# Reading a minibinder's interface with a Fusobacterium PF10083 family protein

The target, a PF10083 family protein from Fusobacterium: MYPDKEEKIFILKSAICKKGHLQESILKSNEKCLNKFCQDCGSEIIDACPNCNSIIQGGTLKVKKEIDLYNTDFFNQRYYEKEYRIPTSYIPKYCHNCGKPYPWTEEFLNVYKETLSIALENKTELQNKIYSATEELVKNNFDLKSPVANFFKLLLNKTGDLAKDVVVNTLSSVASEQFLQFLVK

The starting design, a 69-residue minibinder: NPGGRRITRRELRRMLAARKRRYRRRGVPDFKIRAAAAILEAIRNRERLSYDEMSALADRVFRRIAAVQ

Folding the sequences together gives this model.
Amino acid sequence: MYPDKEEKIFILKSAICKKGHLQESILKSNEKCLNKFCQDCGSEIIDACPNCNSIIQGGTLKVKKEIDLYNTDFFNQRYYEKEYRIPTSYIPKYCHNCGKPYPWTEEFLNVYKETLSIALENKTELQNKIYSATEELVKNNFDLKSPVANFFKLLLNKTGDLAKDVVVNTLSSVASEQFLQFLVK
Amino acid sequence: NPGGRRITRRELRRMLAARKRRYRRRGVPDFKIRAAAAILEAIRNRERLSYDEMSALADRVFRRIAAVQ
Repeated sequence: MYPDKEEKIFILKSAICKKGHLQESILKSNEKCLNKFCQDCGSEIIDACPNCNSIIQGGTLKVKKEIDLYNTDFFNQRYYEKEYRIPTSYIPKYCHNCGKPYPWTEEFLNVYKETLSIALENKTELQNKIYSATEELVKNNFDLKSPVANFFKLLLNKTGDLAKDVVVNTLSSVASEQFLQFLVK
Repeated sequence: NPGGRRITRRELRRMLAARKRRYRRRGVPDFKIRAAAAILEAIRNRERLSYDEMSALADRVFRRIAAVQ
């Protein structure tokens, strides 16, 4: 008797404040986070993309049929559905449906752009090159094997120590330690 | 040497600590506070700025970074 072959898997939604603080990750599509505002920072909590209204992907719902041992006999096997909600700590950077950055990603990129404007004042072309490369790195999760990773490192090595220090420090909140070490070597 | 004596690392660290506490109390995200502080430390390493010049610059940098949406 193999009821376990009827496992169904669904994606739950996350509720995340606009500053990127995860509130819940195991909501069904018809459920809402109890709080409207983040208890840590007071920012509005969202559970859908502000641009296209698709859910913010969260944890996993597993639904299994399990045998009801108290109501089963040799001739009459009875089953019930049991749900398992598996949370995640992952905060998506971009909407899965429309590709737009979530508010916390957009805010990071806007702050990064402002830091480049300050560190590379009057060097707009260089600012644009560094910013475009950074956007690609954020999208590919700072893949060390990507062509843009090597281009970014070369670009930083030609910018002078002020800009390099600012960029490395700013990226420390989003990039892996391995990627940061790649930049400074 | 216009502008007076160059700010020391200890003086800058104390100035930044005060700014970090102020903006943290206002609810500014930590990554913004760290970005602003990093800019000012990098500038101090490259420029000979007095305490008053650095203080004015710190006010402008923190205000700009904190205001980004």

The site is mostly helical. From the binder's second helix, F31 rests against target E107, F108 and V111, and K32 forms a salt bridge with target E107. Farther along, binder A38, I39, A42 and R46 meet a surface that includes target T115, I118, L162, V166 and N169. The binder's third helix and tail bring R64, I65, V68 and Q69 to the region around target N110 and E114.

All structures and effects on binding here are computed, not measured.

## 1. I39->F

When I39->F is introduced into the starting design, predicted binding is greatly weakened. Binder I39 nestles against target T115, I118 and V166, whereas the phenylalanine variant cannot be placed reliably. Both side chains are hydrophobic, so the ring's size or shape is the likely problem. I39 stays.

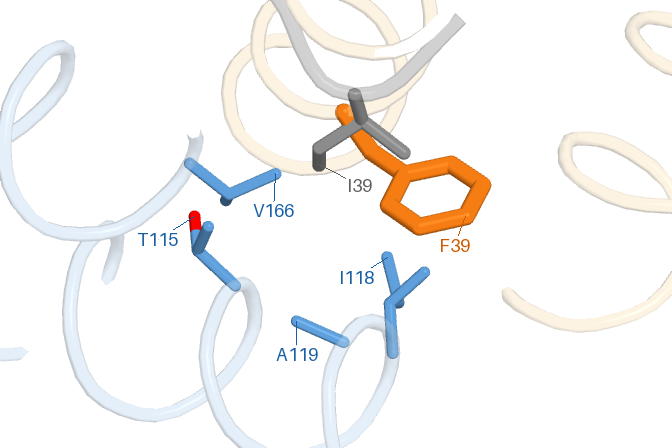
I39->F beside target T115, I118, A119 and V166, with the old side chain gray, the new one orange and target residues blue. Throughout, dashed lines are the polar contacts of just the one model drawn; the description keeps to bonds found in a majority of the models.

## 2. F31->Y

Introduced into the binder, F31->Y gives a lower predicted affinity. Binder F31 lies against target E107, F108 and V111, and with tyrosine the binding arrangement becomes uncertain. The added hydroxyl may be costly to bury beside the nonpolar members of that patch. F31 is kept.

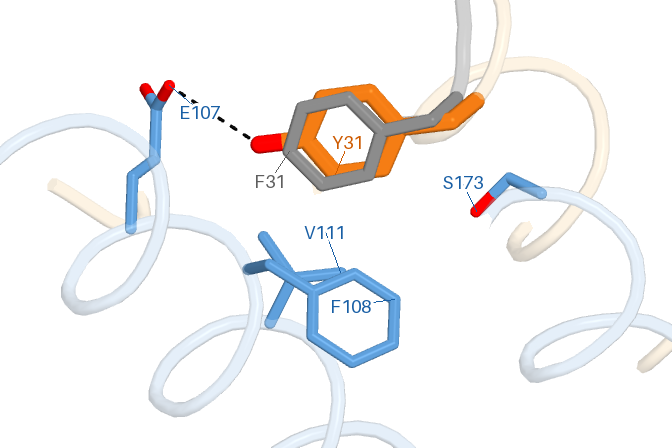
F31->Y with target E107, F108, V111 and S173.

## 3. F31->R

Following F31->R, the binder is expected to bind far less tightly. Arginine could in principle pair with target E107, but no dependable complex emerges. As with tyrosine, polarity seems unwelcome beside target F108 and V111, and a full charge more so. The mutation is dropped.

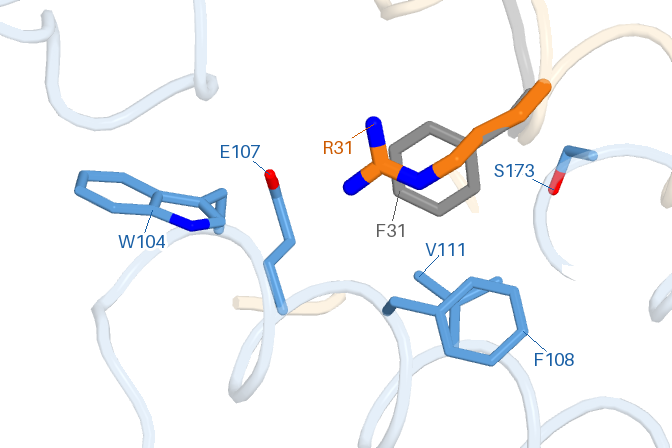
F31->R laid onto the earlier design's pose, near target W104, E107, F108, V111 and S173.

## 4. V68->W

With V68->W, the modelled association deteriorates sharply. V68, in the binder's tail, fits against target N110, V111 and E114. The variant has no trustworthy placement, plausibly because tryptophan is too bulky for the space valine fills. Valine remains.

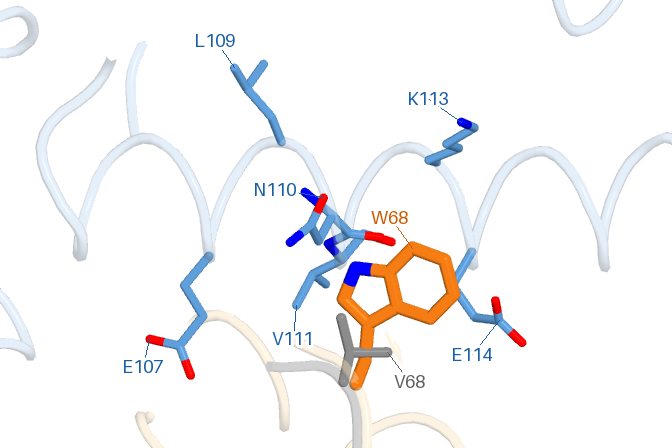
V68->W superimposed on the earlier design's pose, with target residues including N110, V111 and E114.

## 5. V68->I

V68->I leaves the binder's predicted hold on the target looser. Isoleucine adds only one carbon at the contact with target N110, V111 and E114, yet the complex is again uncertain. Together, the two mutations here suggest little spare room. The starting design is still the best so far.

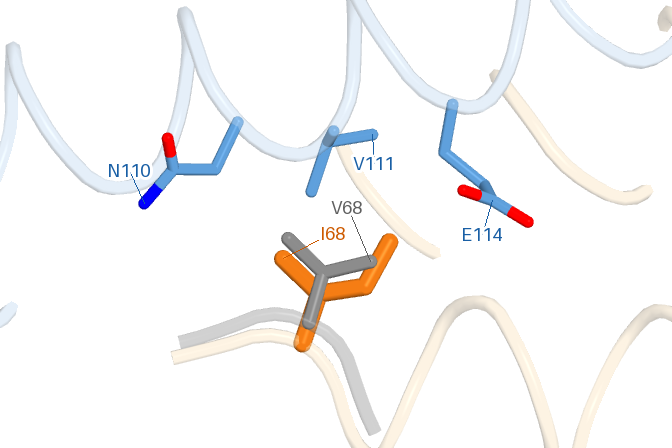
V68->I next to target N110, V111 and E114.

## 6. R46->Y

Computed binding strength for the R46->Y variant is higher than for the starting design. Binder R46, on the second helix, touches target D161 and L162. Tyrosine keeps those contacts and also leans on target D165 and hydrogen-bonds to it. Arginine might look the natural partner for an acidic patch, but a ring tipped with a hydrogen-bond donor appears to fit better. Y46 is carried forward.

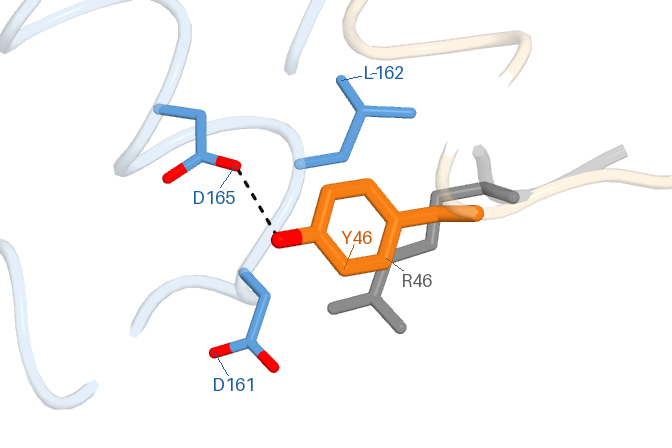
R46->Y with target D161, L162 and D165.

## 7. Y46->F

When Y46->F is introduced into the best design so far, predicted binding weakens. The ring still meets target D161 and L162, but the packing and hydrogen bond with target D165 disappear, and binder P29 loses touch with target K19. Since only the hydroxyl is removed, that group probably contributes to tyrosine's advantage. Y46 stays.

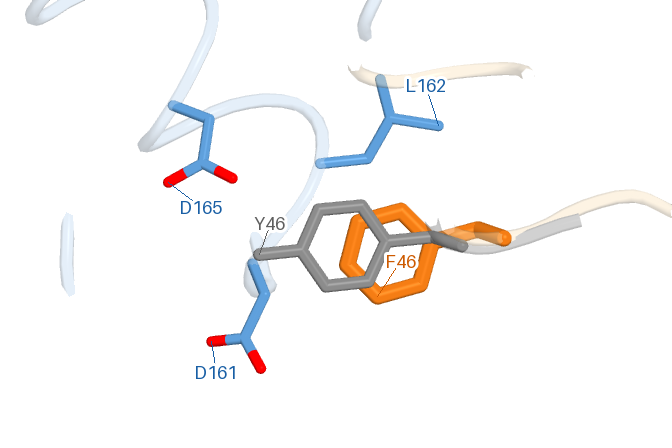
Y46->F beside target D161, L162 and D165.

## 8. Q69->F

Placed at the binder's last position, Q69->F gives a reduced computed affinity. Both residues make a backbone hydrogen bond to target N110, so the contacts do not explain the loss. Glutamine is retained.

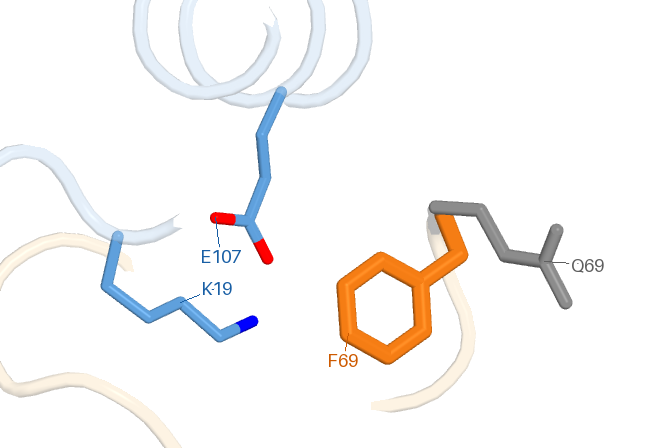
Q69->F with target K19 and E107.

## 9. Y46->M

Following Y46->M, the binder is predicted to bind much less tightly. Methionine keeps only the contact with target L162, giving up target D161 and D165. Its poorer showing than phenylalanine suggests that the broad ring matters as well as the hydroxyl. Tyrosine is kept.

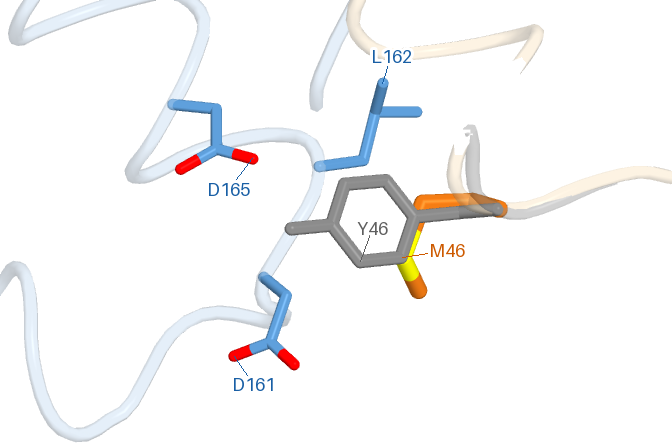
Y46->M near target D161, L162 and D165.

## 10. D30->P

With D30->P, the modelled association seems to hold. Binder position 30 sits at the start of the second helix, where proline is often tolerated, and neither residue contacts the target consistently. Without a clear gain, the mutation is not adopted.

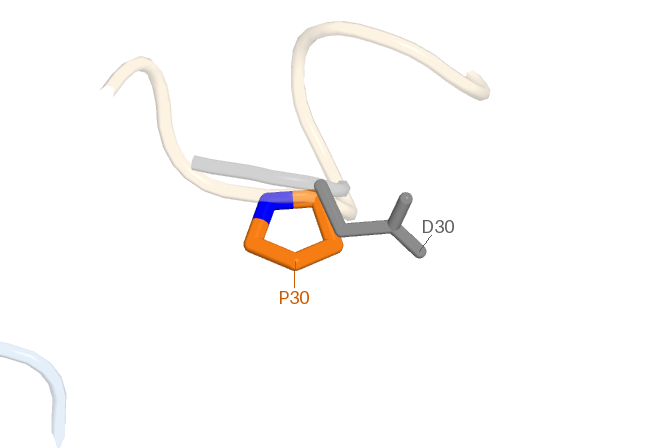
D30->P, with no target residue close enough to draw.

## 11. R64->H

R64->H leaves the predicted hold far looser than in the best design so far. From the binder's third helix, R64 forms a salt bridge with target E114 and lies along target I118. Histidine is shorter and mostly uncharged, so it probably cannot do the same, though the variant's placement is too uncertain to tell. R64 stays.

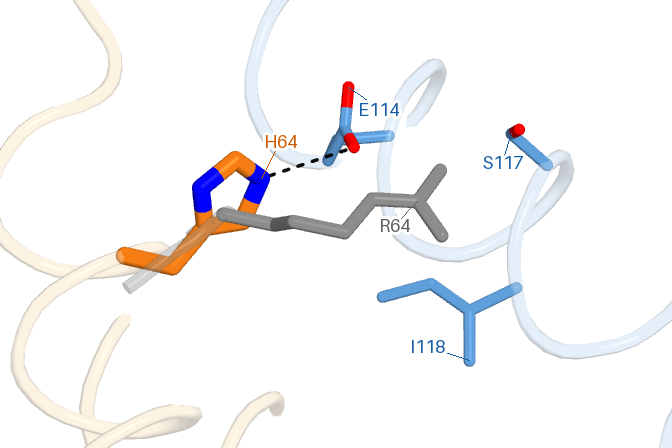
R64->H with target E114, S117 and I118.

## 12. R34->D

Predicted binding strength for the R34->D variant is about level with the best design so far. Binder R34, on the second helix, only grazes target S173, and aspartate makes no lasting contact. This marginal role may be why even a charge reversal is tolerated. R34 is retained.

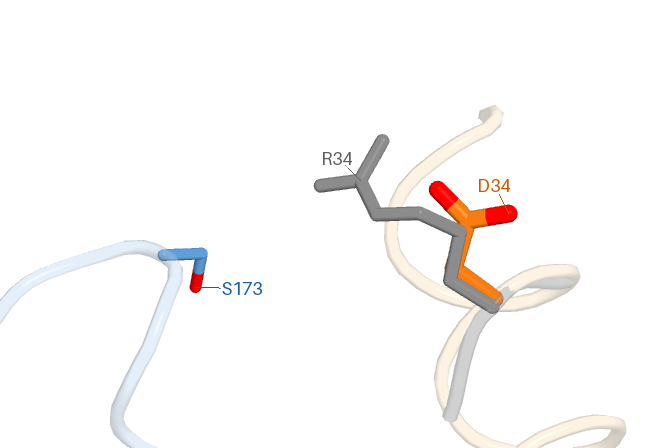
R34->D near target S173.

## 13. R64->L

When R64->L enters the best design so far, computed binding is greatly weakened, and no reliable complex results. Leucine could offer hydrophobic contact to target I118, but it cannot replace the salt bridge to target E114. Taken with histidine, this points to a need for arginine's reach and charge. The mutation is discarded.

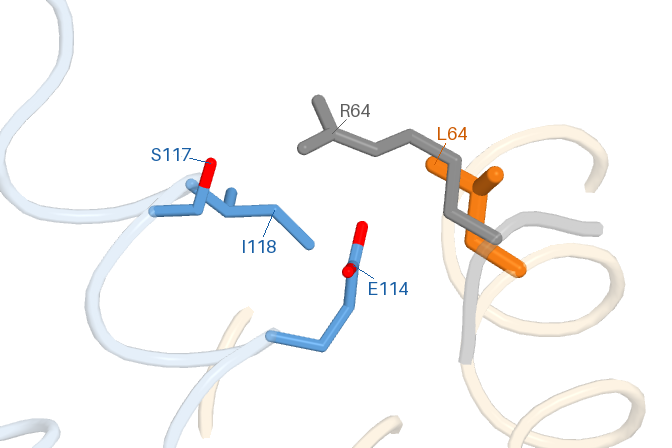
R64->L beside target E114, S117 and I118.

## 14. I65->K

Introduced into the binder's third helix, I65->K gives a severely compromised predicted affinity. Binder I65 sits against target E114 and I118, while the lysine variant finds no convincing placement. Any attraction to target E114 is presumably outweighed by lost packing and the cost of burying a charge. I65 remains.

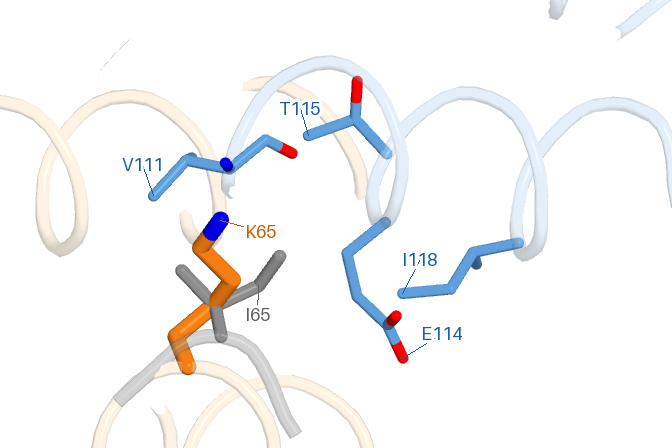
I65->K overlaid on the earlier design's pose, with target V111, E114, T115 and I118.

## 15. A38->H

Following A38->H, the binder is expected to bind more tightly. On the binder's second helix, alanine simply touches target N169. Histidine preserves that contact and hydrogen-bonds to target D165 and N169. Binder Y46 loses its own hydrogen bond to target D165, but the new polar contacts apparently more than repay it. H38 is carried forward alongside Y46.

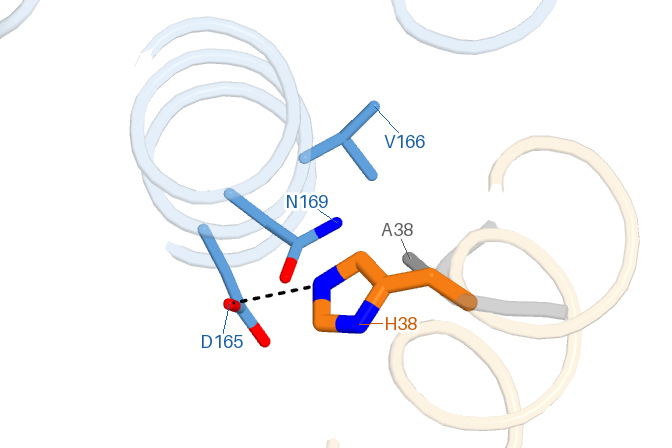
A38->H with target D165, V166 and N169.

## 16. A35->I

With A35->I, the modelled association improves. Binder A35, a helical turn from H38, only brushes target V111. Isoleucine reaches target T170, and binder I65 gains contact with target V111. The larger nonpolar side chain probably fills space that alanine leaves empty. I35 joins the best design so far.

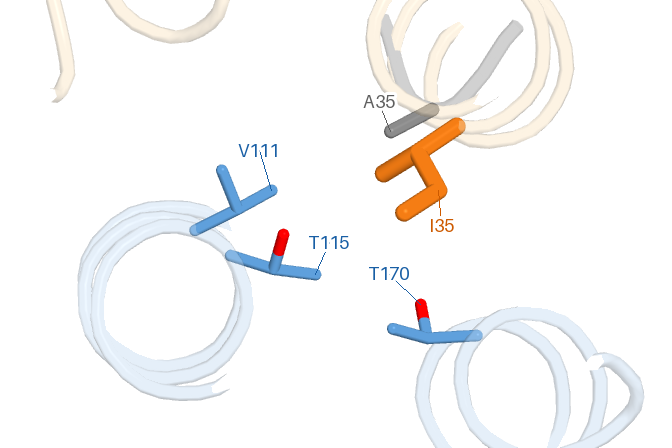
A35->I among target V111, T115 and T170.

## 17. D30->F

D30->F leaves the binder's predicted hold about as it was. Like aspartate and proline, phenylalanine finds no steady partner on the target, so its hydrophobic surface seems to go unused. D30 stays.

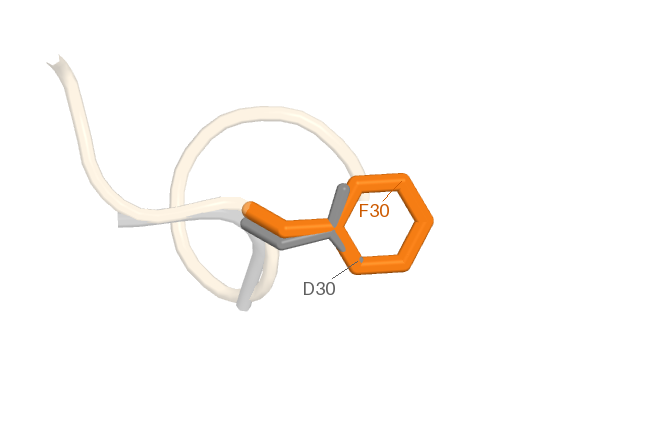
D30->F, with no target residue near enough to be shown.

## 18. F31->M

Computed binding strength for the F31->M variant is roughly level with the best design so far. Methionine keeps contact with target F108 and V111 but not E107. Meanwhile, target V111 gains contact with binder I35 and loses it with binder I65. Set beside tyrosine and arginine, this suggests that position 31 needs nonpolar bulk more than an aromatic ring. F31 is kept.

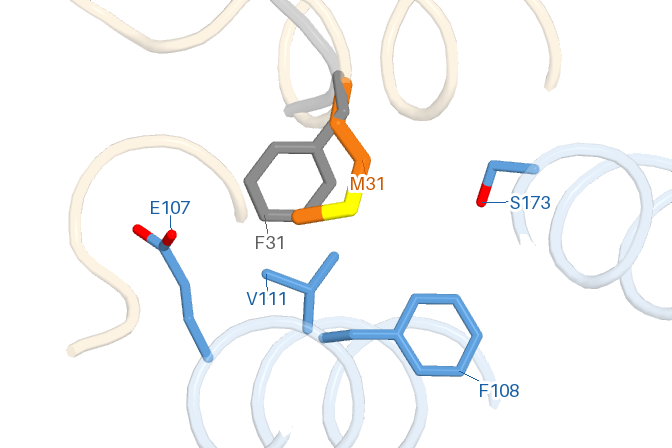
F31->M with target E107, F108, V111 and S173.

## The resulting design

The best design overall combines A35->I, A38->H and R46->Y. It is predicted to bind far better than the starting design, and its interface is modelled with confidence.

Its sequence: NPGGRRITRRELRRMLAARKRRYRRRGVPDFKIRIAAHILEAIRNYERLSYDEMSALADRVFRRIAAVQ

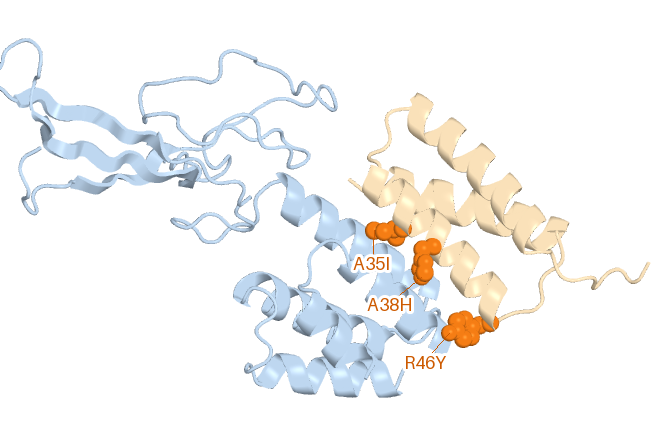
The final complex, with the target pale blue, the binder pale orange and side chains that differ from the start as orange spheres.

## What this target wants from a binder

The predictions favor a closely fitted nonpolar core. Binder position 31 takes phenylalanine or methionine against target F108 and V111. Isoleucine suits binder position 35 against target T170, position 39 against target T115, I118 and V166, and position 65 against target V111, E114 and I118. A compact valine suits binder position 68.

Around that core, they favor polar side chains that reach specific partners: binder R64 pairing with target E114, binder H38 hydrogen-bonding to target D165 and N169, and binder Y46 covering target D161, L162 and D165. The salt bridge from binder K32 to target E107 persists, though no variant tests it.

They disfavor extra bulk at binder positions 39 and 68, a hydroxyl or positive charge at 31, lysine at 65, shorter neutral residues at 64, phenylalanine or methionine at 46, and phenylalanine at 69. Binder position 30 appears permissive. Position 34 tolerates aspartate in an earlier design, but in the final one binder R34 hydrogen-bonds to target N169 and S173, so that freedom may not carry over.